The target was the transcriptional repressor SdpR from Bacillota: MNEGIFKAMSDSTRRKIIELLKEGPKTAGEISSHFSYTQPTISRHLNVLKNANLVIDQREGNFIIYRLNTTILQEWLGWIFEHFGGGDNDEKE

The starting binder was a 115-residue nanobody, numbered sequentially rather than by an antibody scheme: QLQLVESGGGLVQAGGSMRLSCAASRNVADDVVGWHRQAPGKQRELVAKILLDMIRYADSVKGRFTISRDNTKNTVYLQMNSLKVEDTAVYYCAAFVISEEETYWGQGTQVTVSS

Modelled complex:
Amino acid sequence: MNEGIFKAMSDSTRRKIIELLKEGPKTAGEISSHFSYTQPTISRHLNVLKNANLVIDQREGNFIIYRLNTTILQEWLGWIFEHFGGGDNDEKE
Amino acid sequence: QLQLVESGGGLVQAGGSMRLSCAASRNVADDVVGWHRQAPGKQRELVAKILLDMIRYADSVKGRFTISRDNTKNTVYLQMNSLKVEDTAVYYCAAFVISEEETYWGQGTQVTVSS
């Protein structure tokens, strides 16, 4: 579980996509407008995020709307906070 | 690649206050940043850490110390109030950079609390 999310979040473009989606749901076109990449490249990044369950897509008419899976993201960050940066759990494997 | 530089340490009387600063060489707003301390003959221990809006303090400093950050300056602070002699230690800034799965440490700053 955590390894797939770490890999999905290791790319700077995907992290920027996550930041954009914190503002609210967006179409792929809206997301792509923040980058100089081709739309197929942005769609590949979105698919990686979907496969890690960090992003949810929903068809709305002729468009697909992307939004954060805030439950998964919050659970992952909470796990990171508990296990890293010192304290009671940073010595576990 | 990430450099952390602590400042603000020194000598202070018991009951006094002091603020430590940790300047990061790049943005750490999305990483786990914290303060640790090591007194002579003791193991290094967590003092406080922050990730986004999550904050944790060691029980021994809760209510007296406050961690905060200024992301426009890439700086994390430790406000230390009601200092006790047992707070005497070298204080280290540390950051766990989530995207790299690596921890970076500063060189430390000495805090000495005299009675």

The site centred on a hydrophobic helical surface of SdpR bearing Trp76, Leu77, Ile80 and Phe81, with Phe6 alongside, and continued into the loop from Phe84 to Asp88. The nanobody covered the helical surface mainly with CDR2 and CDR3, while its Lys49 and framework His36 hydrogen-bonded to the loop's backbone. All structures here were predicted, and every verdict on binding came from computed assessments of their interfaces, not from measurement. Each design was built on the best one so far, the incumbent.

## Design 1: F96W

Phe96, in the binder's CDR3, rested against target Ile80 and Phe84. Enlarging it to tryptophan was predicted to be tolerated, without benefit, so the starting design remained the incumbent. The indole reached the same partners, while binder His36 and Lys49 lost hydrogen bonds to target Gly85 and Gly86, respectively. The extra ring area apparently found little more to cover.

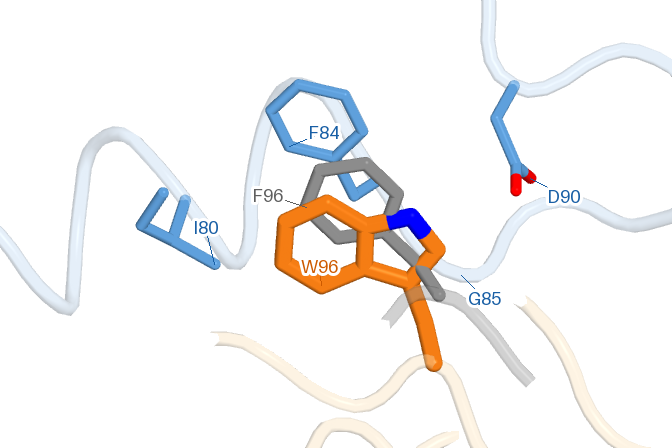
F96W beside target Ile80, Phe84 and Gly85, with the old side chain in gray, the new one in orange and target residues in blue. Dashes in these pictures mark polar contacts in a single prediction; the description keeps to bonds found in a majority of the models.

## Design 2: L51F

In CDR2, binder Leu51 lay against target Leu77 and Phe81. Phenylalanine here was expected neither to help nor to hurt, and was not kept. Its ring also reached target Ile80, but binder Val32 lost touch with target Phe81, so the packing may simply have been redistributed.

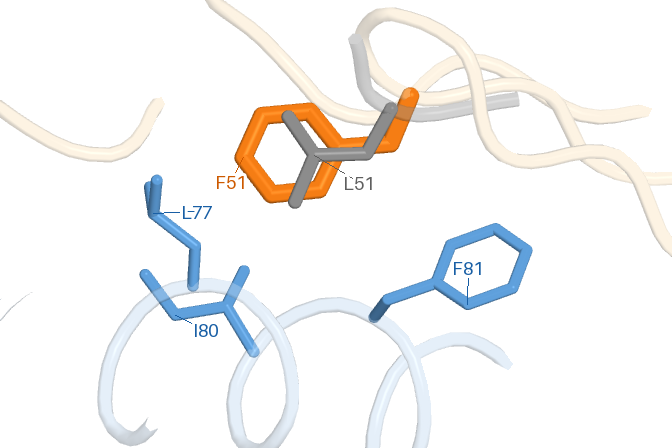
L51F with target Leu77, Ile80 and Phe81.

## Design 3: D30G+V32I

Both mutations fell in the binder's CDR1, where Asp30 sat near the like charge of target Glu19 and Val32 touched target Phe81. The pair was predicted to be neutral, leaving the incumbent in place.

Gly30 made no steady contact, and Ile32 spread across target Ile80, Phe81 and Phe84. Less repulsion and broader packing looked attractive, but binder His36 lost its hydrogen bond to target Gly85, and glycine may have loosened CDR1. These effects could have cancelled.

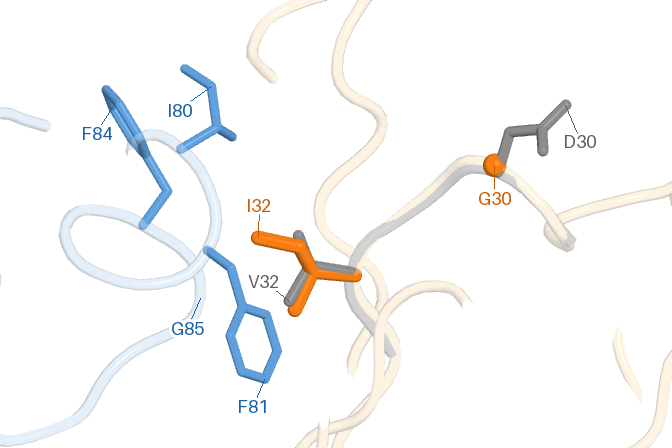
D30G+V32I with target Ile80, Phe81, Phe84 and Gly85, the old binder superimposed on the new pose.

## Design 4: I98V

Binder Ile98, in CDR3, nestled among target Phe6, Trp76 and Ile80. Trimming it to valine was predicted to be tolerated but offered no advantage, and isoleucine stayed. Val98 fell short of Phe6 while holding Trp76 and Ile80, which suggested that these were its more important target partners.

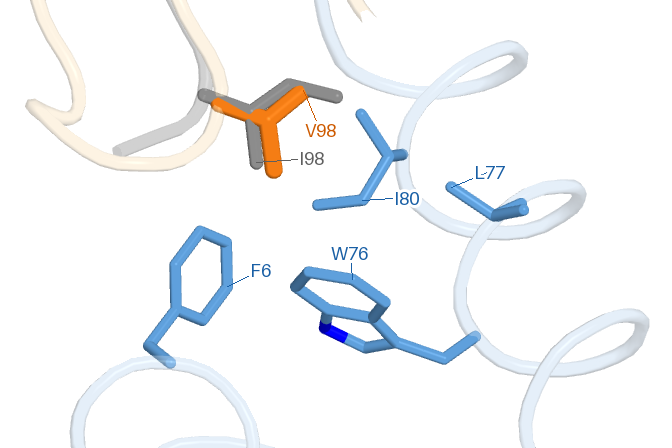
I98V among target Phe6, Trp76, Leu77 and Ile80.

## Design 5: E101R

Further along CDR3, binder Glu101 leaned on target Phe6. Reversing its charge with arginine was predicted to be advantageous, and this design became the incumbent.

Arg101 retained the Phe6 contact and formed a salt bridge with target Glu3. Arginine probably suited the spot because its long side chain could lie along an aromatic ring while presenting a positive charge to the neighbouring carboxylate. The gain came despite losses elsewhere, including the hydrogen bond from binder Lys49 to target Gly86.

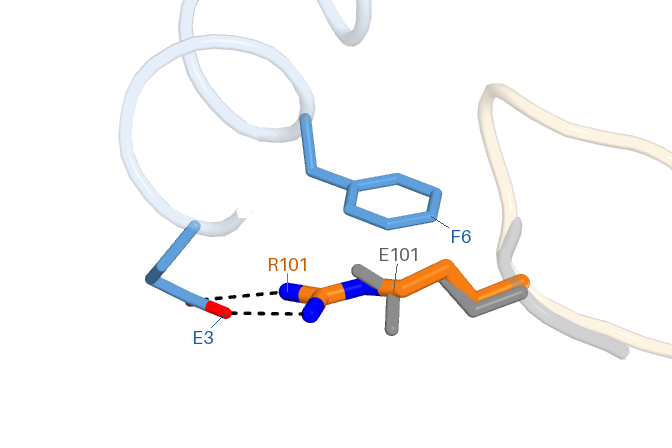
E101R with target Glu3 and Phe6.

## Design 6: R101L

Leucine next replaced binder Arg101, the partner of target Glu3 and Phe6. This was expected to hurt, so arginine was retained. Leu101 still touched Phe6 but could not pair with Glu3, supporting the idea that the charge contributed something that hydrophobic contact alone could not.

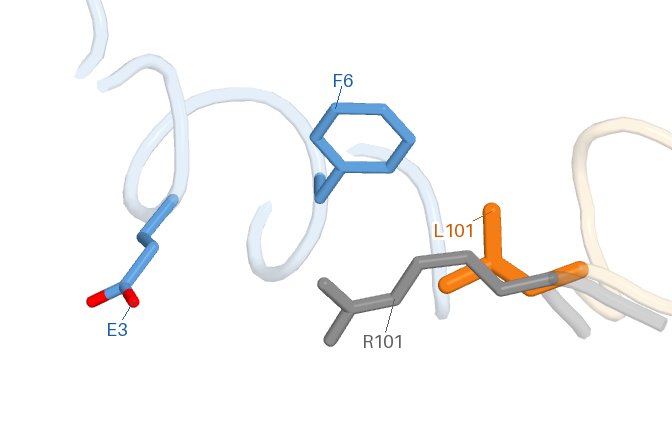
R101L beside target Glu3 and Phe6.

## Design 7: F96V

Binder Phe96, spanning target Ile80 and Phe84, was cut down to valine. The mutation was predicted to be severely damaging and was dropped. Val96 reached only Phe84, and the binder's CDR2 loosened too, with Leu51 leaving target Leu77 and Met54 leaving target Gly78. A large ring at position 96 seemed to help seat the nanobody along the helix.

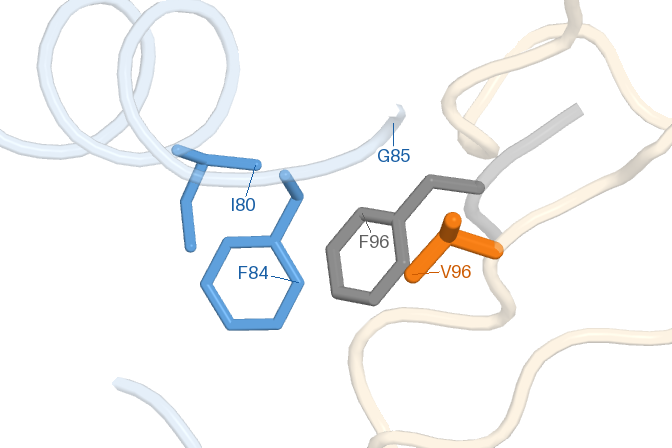
F96V with target Ile80, Phe84 and Gly85.

## Design 8: L51F

This mutation recurred, now in a binder carrying Arg101, where Leu51 still contacted target Leu77 and Phe81. This time it was expected to hurt, and the incumbent stood.

Phe51 again extended to target Ile80, but binder Phe96 lost its own contact with that residue, and binder Met54 came away from target Gly78. The rings may have competed for Ile80. The cost of extra bulk here apparently depended on the rest of the interface.

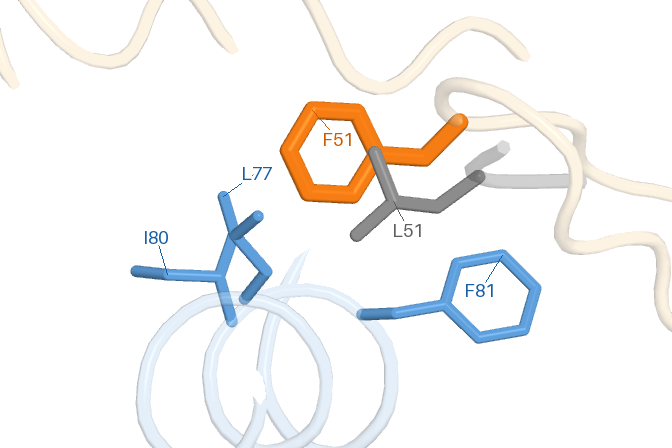
L51F against target Leu77, Ile80 and Phe81.

## Design 9: I55F+I98W

Binder Ile55 only grazed target Phe81, whereas binder Ile98 sat against target Phe6, Trp76 and Ile80. Making both aromatic was predicted to be damaging, and neither mutation was carried forward.

Phe55 remained peripheral, and Trp98 exchanged target Phe6 for Met9. Additions elsewhere, including a salt bridge from binder Asp30 to target Lys22, left the decline unexplained by the contacts. The indole may have been too bulky, but neither mutation was tested alone.

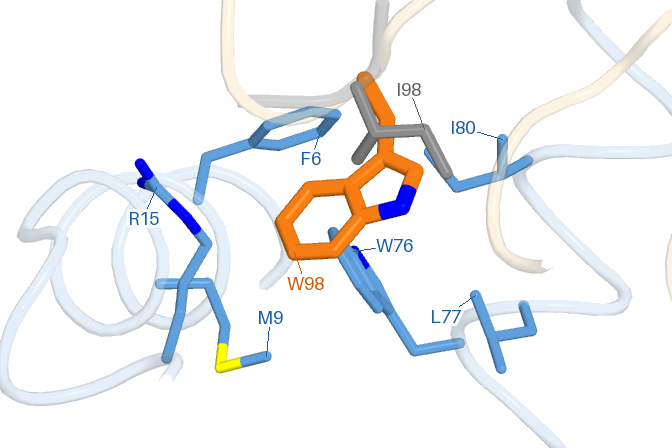
I98W among target Phe6, Met9, Arg15, Trp76, Leu77 and Ile80.

## Design 10: S99D

Ser99, in the binder's CDR3, lay against target Arg15. Aspartate in its place was expected to hurt badly, so serine stayed. Yet Asp99 formed a salt bridge with Arg15, and the contacts offered no explanation for the result. One possibility was that stripping water from the carboxylate cost more than the ion pair returned.

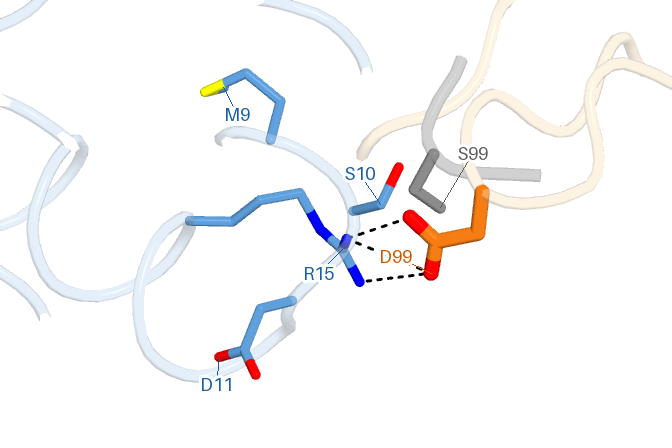
S99D with target Met9, Ser10, Asp11 and Arg15.

## Design 11: D30N+F96Y

Binder Asp30 still faced the negative charge of target Glu19, and binder Phe96 covered target Ile80 and Phe84. Together, these conservative mutations were expected to help, and both joined Arg101 in a new incumbent.

Asn30 hydrogen-bonded to Glu19, its neutral amide supplying a donor where like charges had met. Tyr96 preserved the aromatic packing on Ile80 and Phe84. The new hydrogen bond was the more visible explanation, but neither mutation was isolated, so the credit belonged to the pair.

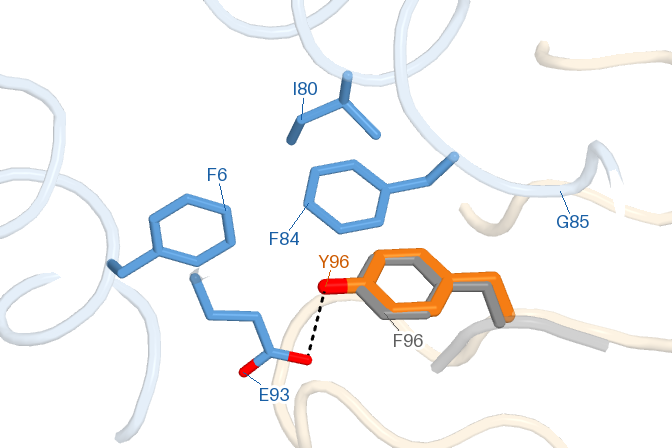
F96Y with target Phe6, Ile80, Phe84 and Gly85.

## Design 12: L51I

Binder Leu51, bridging target Leu77 and Phe81, was swapped for its isomer. Isoleucine was predicted to be damaging and was not adopted. It held Phe81 but lost Leu77, probably because branching nearer the backbone changed its reach. Shape seemed to matter here as well as hydrophobicity.

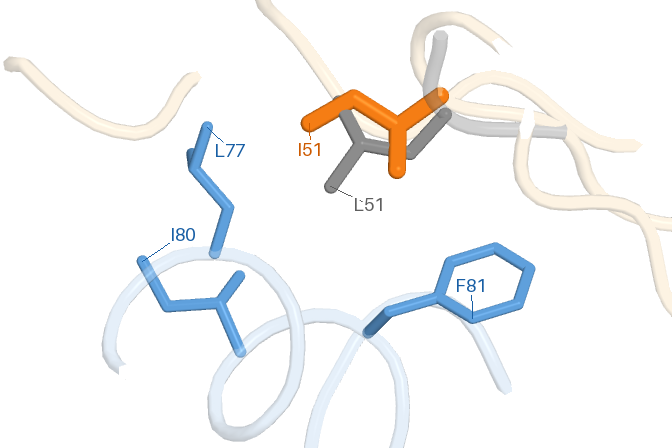
L51I beside target Leu77, Ile80 and Phe81.

## Design 13: R101F

An aromatic ring took the place of binder Arg101, which had paired with target Glu3 and lain against target Phe6. The change was expected to hurt greatly, and the incumbent was unchanged. Like leucine, phenylalanine kept Phe6 and forfeited the salt bridge. That loss probably contributed, although the contacts did not show why the ring fared worse than leucine had.

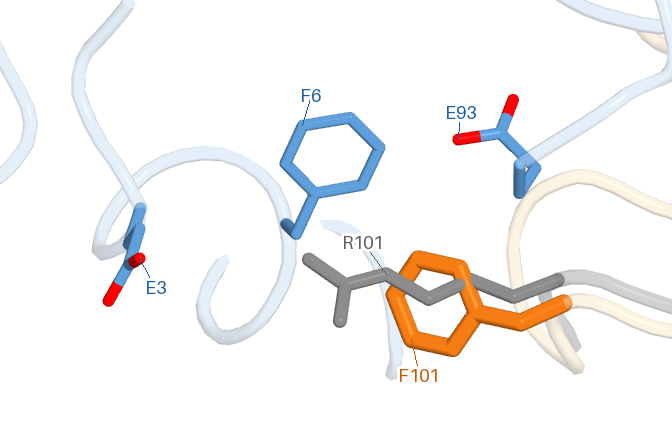
R101F with target Glu3, Phe6 and Glu93.

## Design 14: R101N

The same binder arginine, engaging target Glu3 and Phe6, was changed to the short, polar asparagine. This was predicted to be highly damaging and was discarded. Asn101 lost both partners and merely brushed target Phe84. Polarity without length or positive charge appeared insufficient.

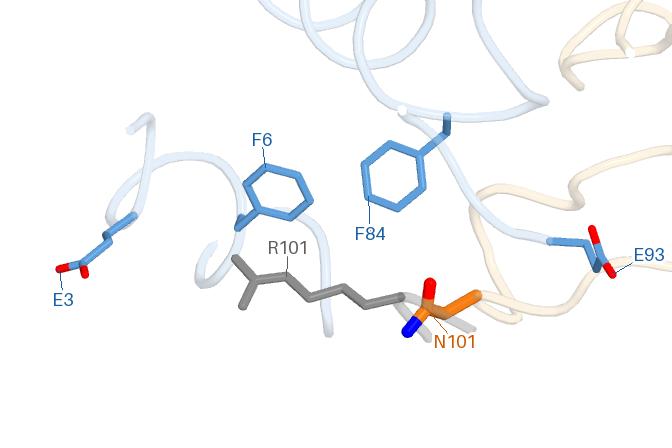
R101N with target Glu3, Phe6, Phe84 and Glu93.

## Design 15: I98R

In this incumbent, binder Ile98 contacted target Trp76 and Ile80. Arginine here was expected to hurt substantially, so isoleucine remained. Arg98 kept only Ile80, and binder Leu51 slipped off target Leu77. The guanidinium found no acidic partner on this hydrophobic patch, and accommodating it probably disturbed the neighbouring packing.

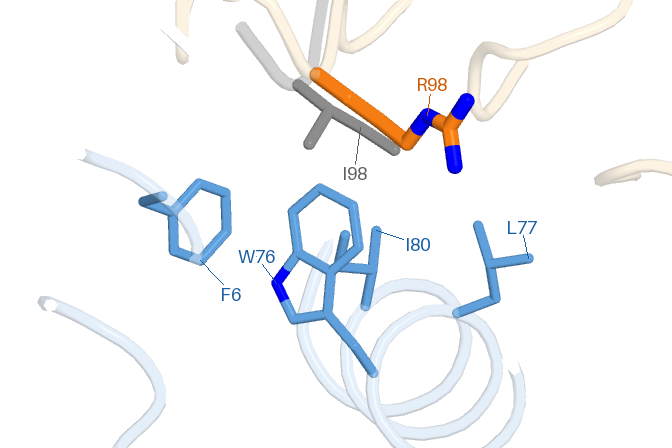
I98R among target Phe6, Trp76, Leu77 and Ile80.

## Design 16: L51T+R101I

These mutations replaced binder Leu51, which touched target Leu77 and Phe81, and binder Arg101, which engaged target Glu3 and Phe6. The combination was predicted to be severely damaging and was rejected. The modelled binding orientation was too uncertain for new contacts to be assigned. Losing hydrophobic surface and the positive charge together was a plausible cause, but their shares could not be separated.

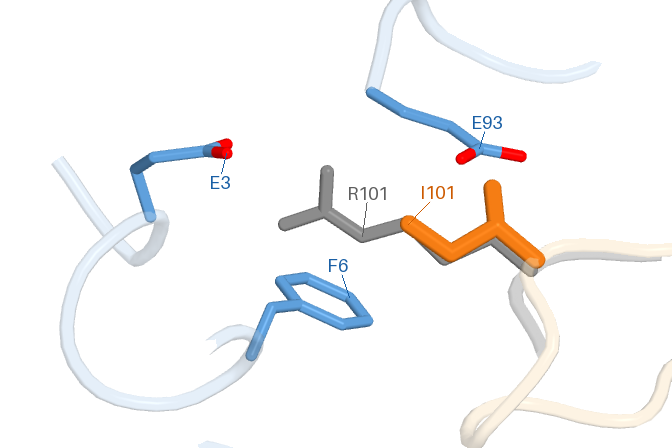
R101I near target Glu3, Phe6 and Glu93, with the variant superimposed on the earlier design's pose.

## The final design

The best design overall carried D30N+F96Y+E101R: QLQLVESGGGLVQAGGSMRLSCAASRNVANDVVGWHRQAPGKQRELVAKILLDMIRYADSVKGRFTISRDNTKNTVYLQMNSLKVEDTAVYYCAAYVISERETYWGQGTQVTVSS

It was predicted to bind far better than the starting nanobody, with moderate confidence in the modelled interface.

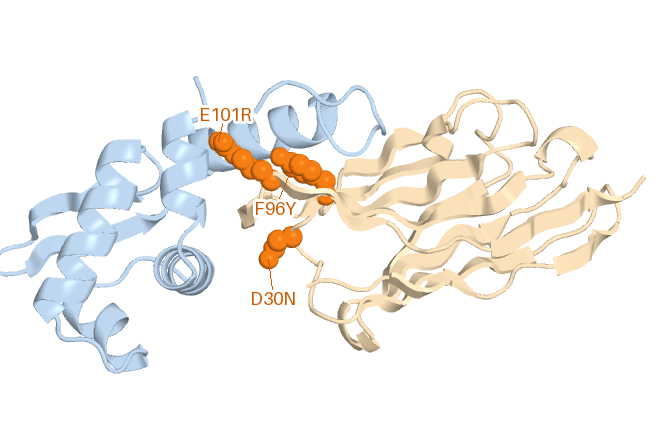
The whole final complex, with the target in pale blue, the binder in pale orange and the side chains of D30N+F96Y+E101R as orange spheres.

The predictions favoured a closely fitted hydrophobic centre on the binder: leucine at 51 against target Leu77 and Phe81, an aromatic ring at 96 over target Ile80 and Phe84, and isoleucine or valine at 98 against target Trp76 and Ile80. Binder Met54 added packing, His36 and Lys49 held the target backbone, and binder Arg44 and Arg56 paired with target Asp88 and Glu82, though these supporting positions were never varied.

Around that centre, the models preferred arginine at binder position 101, reaching target Glu3 and Phe6, and, in combination with Tyr96, asparagine at 30 facing target Glu19. They argued against shrinking 96 to valine, reshaping Leu51, putting arginine at 98 or aspartate at 99, and exchanging Arg101 for an uncharged side chain.